Researcher: One loop glutamate on the target touches both chains of the starting antibody Fv. The target is UPF0235 protein ENV53_11625, from a Candidatus Aminicenantes bacterium.

Target sequence: MKKIRSEAETLLFKVRVKTKSSRPGVEVLGNDELLVRVRAAPERGQANEELCQLLARYFNRPRQAVTIISGVTSSSKRVVIEGVESASKPASGGKK

Starting design: VH: QVQLVQSGAEVKKPGASVKVSCKASGYTFTGDYIHWVRQAPGQGLEYMGWISHNKGRTNYAQKFQGRVTMTRDTSISTVYMEVRRLRSDDTAVYYCATIINGKAVWGQGTLVTVSS VL: DIVMTQSPSSLSASVGDRVTITCRASQNINELLHWYQHEPGKAPKLLIYAAIVLTGGVTSRFSGSGSGTDFTLTISTLQPEDFATYYCLQAYSNPRTFGGGTKVDIK

Backbone model:
Amino acid sequence: MKKIRSEAETLLFKVRVKTKSSRPGVEVLGNDELLVRVRAAPERGQANEELCQLLARYFNRPRQAVTIISGVTSSSKRVVIEGVESASKPASGGKK
Amino acid sequence: QVQLVQSGAEVKKPGASVKVSCKASGYTFTGDYIHWVRQAPGQGLEYMGWISHNKGRTNYAQKFQGRVTMTRDTSISTVYMEVRRLRSDDTAVYYCATIINGKAVWGQGTLVTVSS
Amino acid sequence: DIVMTQSPSSLSASVGDRVTITCRASQNINELLHWYQHEPGKAPKLLIYAAIVLTGGVTSRFSGSGSGTDFTLTISTLQPEDFATYYCLQAYSNPRTFGGGTKVDIK
């Protein structure tokens, strides 16, 4: 199978969020699912902002490329990342 | 508050070229991808391709490969789209667009008329 | 390229009607489909992002559903400002592709 470089992709993930973590980061759970640990408490949108910043860094994209499209007040969210390059896609089971 | 401002309408003869600009206002392009879409009279929306503002990389829909060139000037948050060897069926309104924080931002459109 | 088959190509409806428009993708595109409203002389307006998400400032009369290959835009109670042409756009693969459009005319 011929490998084709792709760019400007839109990725959609199911995201489980754990707040008040001492070890923030992004973990791939497979099947377009991520676990994201944030330091922030869940209140006043701080956890959501940290979540988006961590995902932006993980995918090497600016913050405005990351959008929570559902589950804003839930620990289970759906998140879209715009403009992803093939090299920035997560390997299955990888951590960053 | 973010706007994309395109250059004005143009009238061209067959065989000529046209270059349409698209400038960010209230926002500075960084790693954004700017998409180009056109609509000919009586026709649907037609996707043309994209340019990455930062890197200048491009992707063109097959129909436009070889006739369309997209470029950018990173110093003024502006991208350009050029169509060469114009034909009468290139008469259309040309739009630039991007998505920022899940919201679509479109330019106002540029009418290009190709007439003999 | 992913082909988006949109139906119907046109329809006539009255104010108050429920309108349903469909798009079918030639391959799985997950939920990465957008719905646009377009009136001649204006820029297209994003209604539904990622199959189901109503864009801010868009009336709740609009709703989207579907995943994979089959997608639906519904207008629950058609209003005079809704007479326009509607397009689906897949954002799953390059190049992005539009459906052929559905023109909604007054009956």

Modeller: That glutamate is target E7, with each chain numbered sequentially. All structures and effects here are a model's predictions, unverified by measurement.

Researcher: Light-chain R96 in CDR-L3 hydrogen-bonds to target T10 and the A8 backbone. Is R96→W likely to gain or lose affinity?

Modeller: Likely to lose a great deal. The complex has no reliable placement, perhaps because a rigid ring cannot reproduce arginine's flexible hydrogen bonding.

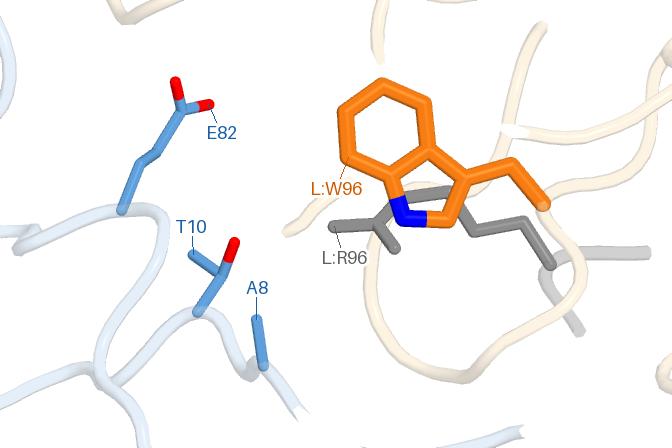
Light-chain R96→W near target A8, T10 and E82, with the old side chain gray, the new orange and the target blue. In every panel, a dashed line is a polar contact in that particular model; only those that persist from model to model count as bonds in the text.

Researcher: In CDR-L1, light-chain E31 contacts target L12 and salt-bridges R78, while light-chain L32 rests against target T10. What does E31→D + L32→N do to binding?

Modeller: It sharply lowers predicted binding, leaving the docking uncertain. Shorter reach or lost hydrophobic contact could be responsible.

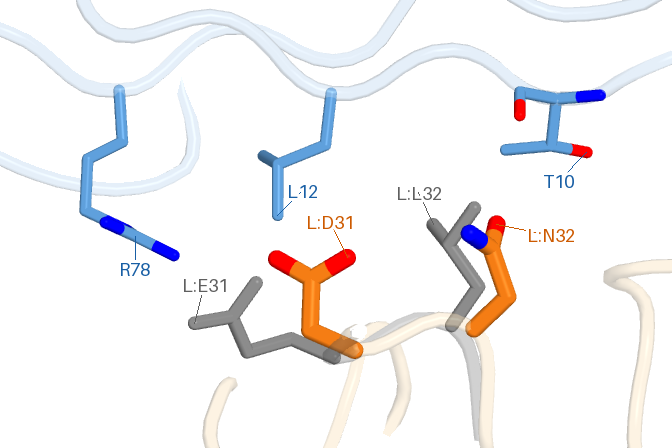
Light-chain E31→D + L32→N, overlaid on the earlier pose, near target T10, L12 and R78.

Researcher: Heavy-chain I99 in CDR-H3 leans on target E82. If the baseline acquires I99→V, which way does binding move?

Modeller: Downward, most likely, with no dependable pose. The smaller valine may fall short of target E82.

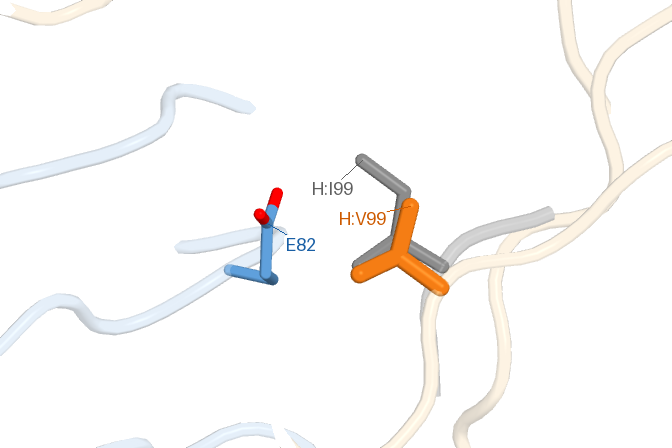
Heavy-chain I99→V beside target E82.

Researcher: The backbone of heavy-chain G31 in CDR-H1 hydrogen-bonds to target R61. Does G31→D disrupt association?

Modeller: No, predicted association is about unchanged, so the baseline stays. Aspartate keeps that bond and adds a salt bridge to target R61, but contacts lost at target E7 may cancel the benefit.

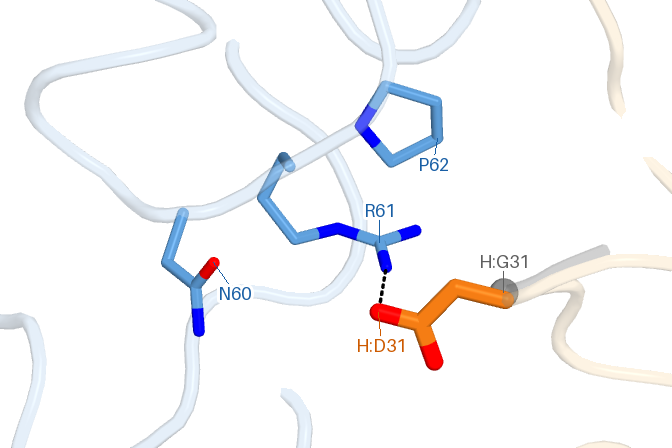
Heavy-chain G31→D near target N60, R61 and P62.

Researcher: Heavy-chain S52 in CDR-H2 grazes target E7, and light-chain L32 meets target T10. Would heavy-chain S52→A + light-chain L32→F gain or lose affinity?

Modeller: It is predicted to lose heavily, and its placement is unclear. The ring may crowd the target strand, though the lost hydroxyl could also matter.

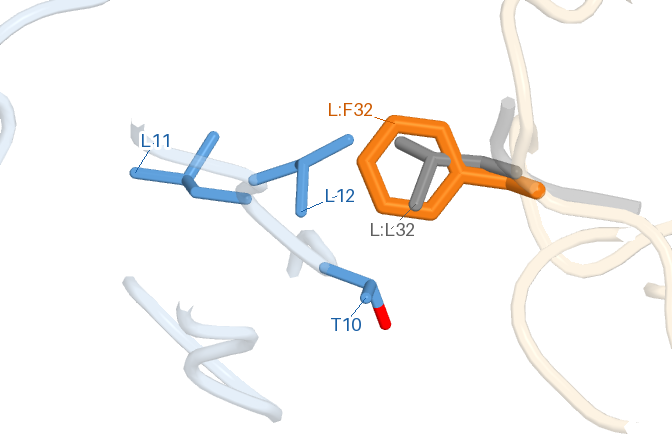
Light-chain L32→F near target T10, L11 and L12.

Researcher: Consider light-chain E31→R, at the contact with target L12 and R78. Does it raise, lower or preserve binding?

Modeller: It lowers predicted binding, and no trustworthy pose emerges. A positive charge facing target R78 plausibly turns attraction into repulsion.

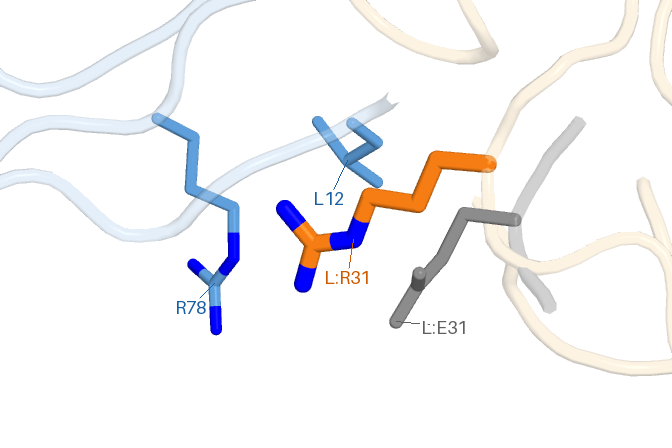
Light-chain E31→R near target L12 and R78.

Researcher: Suppose the baseline acquires light-chain L32→N + R96→F, where the original residues meet target T10 and, for the arginine, A8. Where does binding go?

Modeller: Far downward, most likely, with the docking unresolved. Phenylalanine cannot supply arginine's hydrogen bonds, which fits the tryptophan result, but asparagine may share the blame.

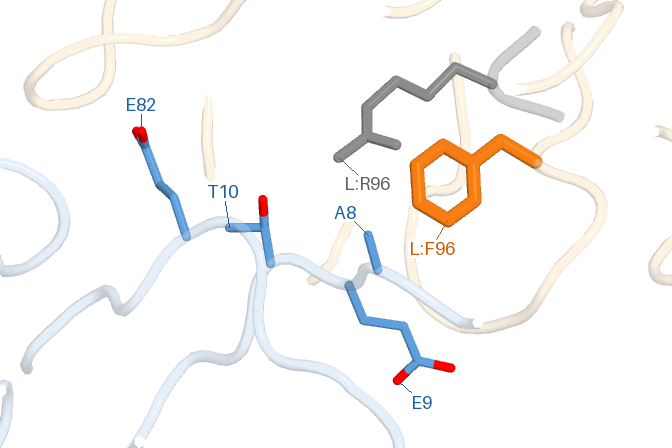
Light-chain R96→F near target A8, E9, T10 and E82.

Researcher: Does light-chain E31→D alone, at the contact with target L12 and R78, disrupt association?

Modeller: Yes, severely in the prediction, which settles on no clear pose. Keeping the charge is insufficient, and aspartate fares worse than arginine, so length seems important. This mutation could account for the earlier paired loss by itself.

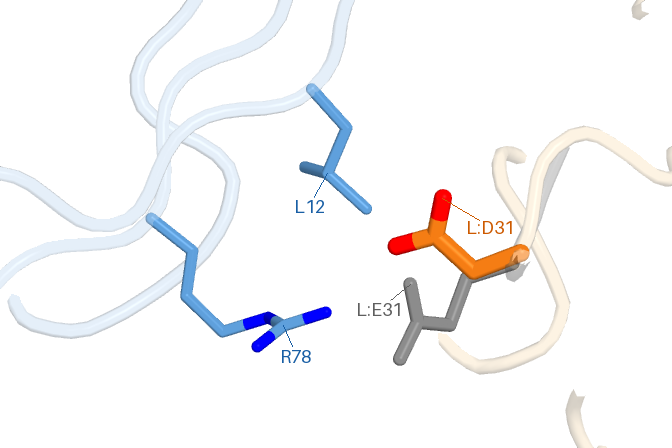
Light-chain E31→D, overlaid on the earlier pose, near target L12 and R78.

Researcher: Heavy-chain I100 in CDR-H3 lies against target Q64, and light-chain R96 bonds to target A8 and T10. Assess affinity for heavy-chain I100→V + light-chain R96→W.

Modeller: A large loss is likely, with no credible docking. Tryptophan alone does comparable harm, so this says little about valine.

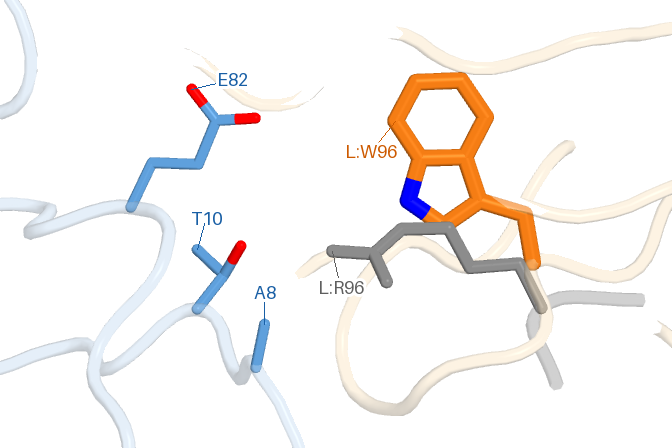
Light-chain R96→W near target A8, T10 and E82.

Researcher: Consider heavy-chain I100→L + light-chain L32→Y, replacing the contacts with target Q64 and T10 respectively. What happens to binding?

Modeller: Predicted binding falls steeply, and the pose is doubtful. Every candidate replacing light-chain L32 fares badly, hinting that leucine fits well, but each also carries another mutation.

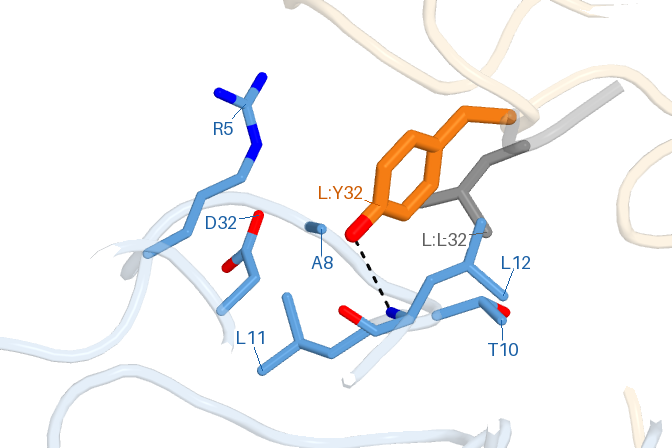
Light-chain L32→Y near target T10, L11, L12 and D32.

Researcher: Heavy-chain G102 in CDR-H3 hydrogen-bonds through its backbone to target T67. With G102→N, which direction does binding move?

Modeller: Probably nowhere, and the baseline stands. Asparagine rests against target T67 in place of the hydrogen bond, apparently an even trade.

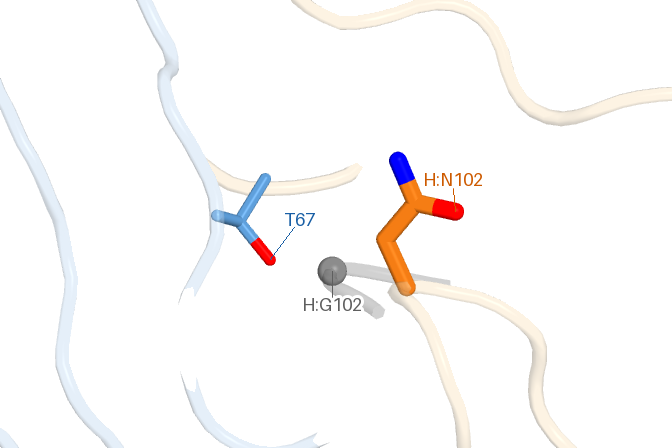
Heavy-chain G102→N beside target T67.

Researcher: Heavy-chain R57 in CDR-H2 lies against target E7 and salt-bridges both E7 and E85. Does R57→L disrupt association?

Modeller: No, predicted association improves, and this becomes the baseline. Leucine settles against target I4 and S6, heavy-chain T58 pairs backbones with target S6, and heavy-chain Y33 bonds to target E85. These contacts may outweigh the lost salt bridges, including heavy-chain K55's with target E85, since exposed ion pairs often contribute little.

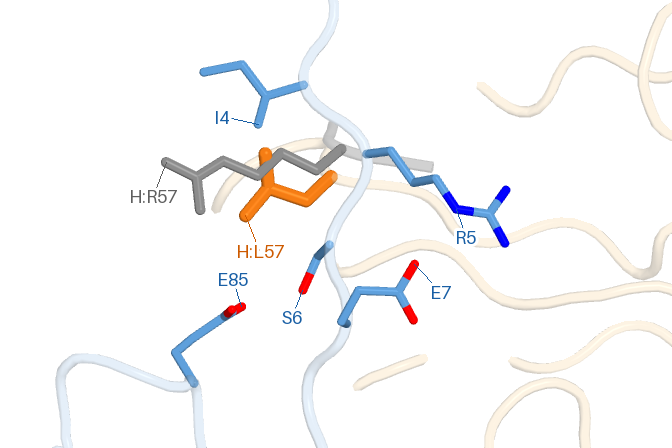
Heavy-chain R57→L near target I4, S6, E7 and E85.

Researcher: Heavy-chain Y33 in CDR-H1 now contacts target A8, R61 and G83 and bonds to E85. Light-chain A91 in CDR-L3 just brushes target T10. Is heavy-chain Y33→H + light-chain A91→S likely to gain or lose affinity?

Modeller: Likely to gain, and both mutations join the baseline. Histidine hydrogen-bonds to target E85 and the G83 backbone, while serine bonds to target T10, including backbone to backbone. The pose shifts, restoring heavy-chain K55's salt bridge and moving heavy-chain L57 from target I4 onto E85. Compact polar groups may fit better, but neither mutation can be credited separately.

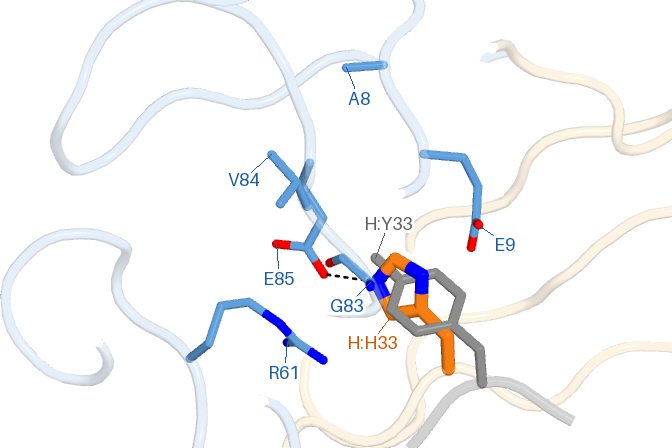
Heavy-chain Y33→H near target R61, G83, V84 and E85.

Researcher: Consider light-chain S91→Q, at those hydrogen bonds to target T10. Does it raise, lower or preserve binding?

Modeller: It lowers predicted binding greatly, leaving no reliable pose. Alanine and serine are both accommodated, so glutamine is probably too large where the backbones meet.

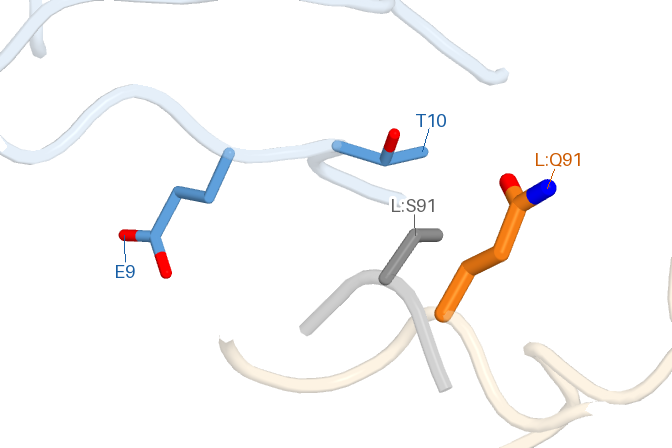
Light-chain S91→Q near target E9 and T10.

Researcher: Light-chain N94 in CDR-L3 bonds to the backbone of target E7 and A8 and touches E9. If the baseline acquires N94→R, where does binding go?

Modeller: Upward, most likely, and the mutation is kept. Arginine retains the backbone pairing with target E7, salt-bridges E9 and reaches the V84 backbone. Heavy-chain W50 also gains a bond to target E9. A long, positive side chain seems to suit this acidic loop.

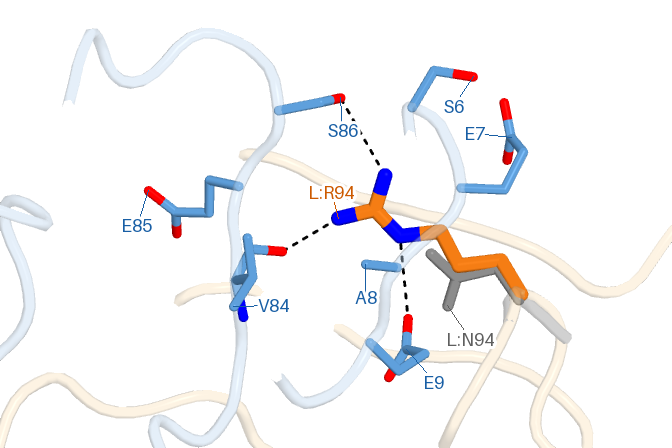
Light-chain N94→R near target E7, E9 and V84.

Researcher: Which design is best overall?

Modeller: The one carrying heavy-chain Y33→H + R57→L and light-chain A91→S + N94→R. Its predicted binding is far better than the start's, and its interface is modelled with confidence.

Final design: VH: QVQLVQSGAEVKKPGASVKVSCKASGYTFTGDHIHWVRQAPGQGLEYMGWISHNKGLTNYAQKFQGRVTMTRDTSISTVYMEVRRLRSDDTAVYYCATIINGKAVWGQGTLVTVSS VL: DIVMTQSPSSLSASVGDRVTITCRASQNINELLHWYQHEPGKAPKLLIYAAIVLTGGVTSRFSGSGSGTDFTLTISTLQPEDFATYYCLQSYSRPRTFGGGTKVDIK

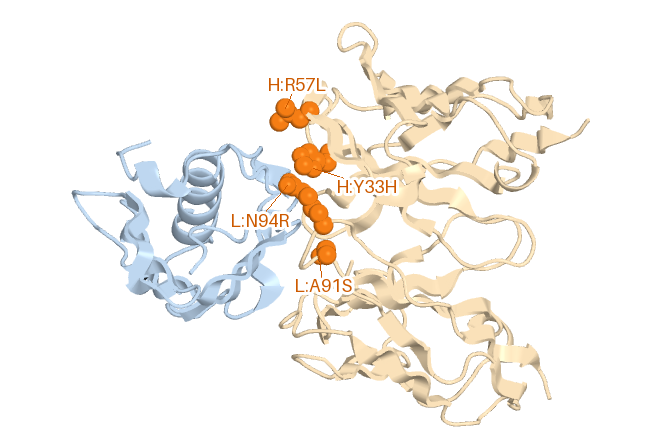
The whole final complex, with the target pale blue, the binder pale orange and side chains that differ from the start as orange spheres.

Researcher: What does this target want from a binder?

Modeller: The predictions favor long, positive side chains at light-chain 94 and 96, which finally salt-bridge target E9 and, from 96, E82. They favor a small residue at light-chain 91 against target T10, with light-chain E31 and L32 covering target L12. That glutamate's salt bridge to target R78 is absent from the final model.

Around target G83 and E85, the favored arrangement has heavy-chain H33 hydrogen-bonding, K55 supplying charge and L57 packing. Heavy-chain I99 and light-chain Y49 meet target E82, while heavy-chain I100 and N101 hold target Q64.

The predictions discourage aromatics at light-chain 96, bulk at light-chain 91, shortening or reversing the charge of light-chain E31, and trimming heavy-chain I99. Salt bridges alone are a poor guide: adding one at heavy-chain 31 brings no predicted gain, while giving up those at heavy-chain 57 accompanies an improvement.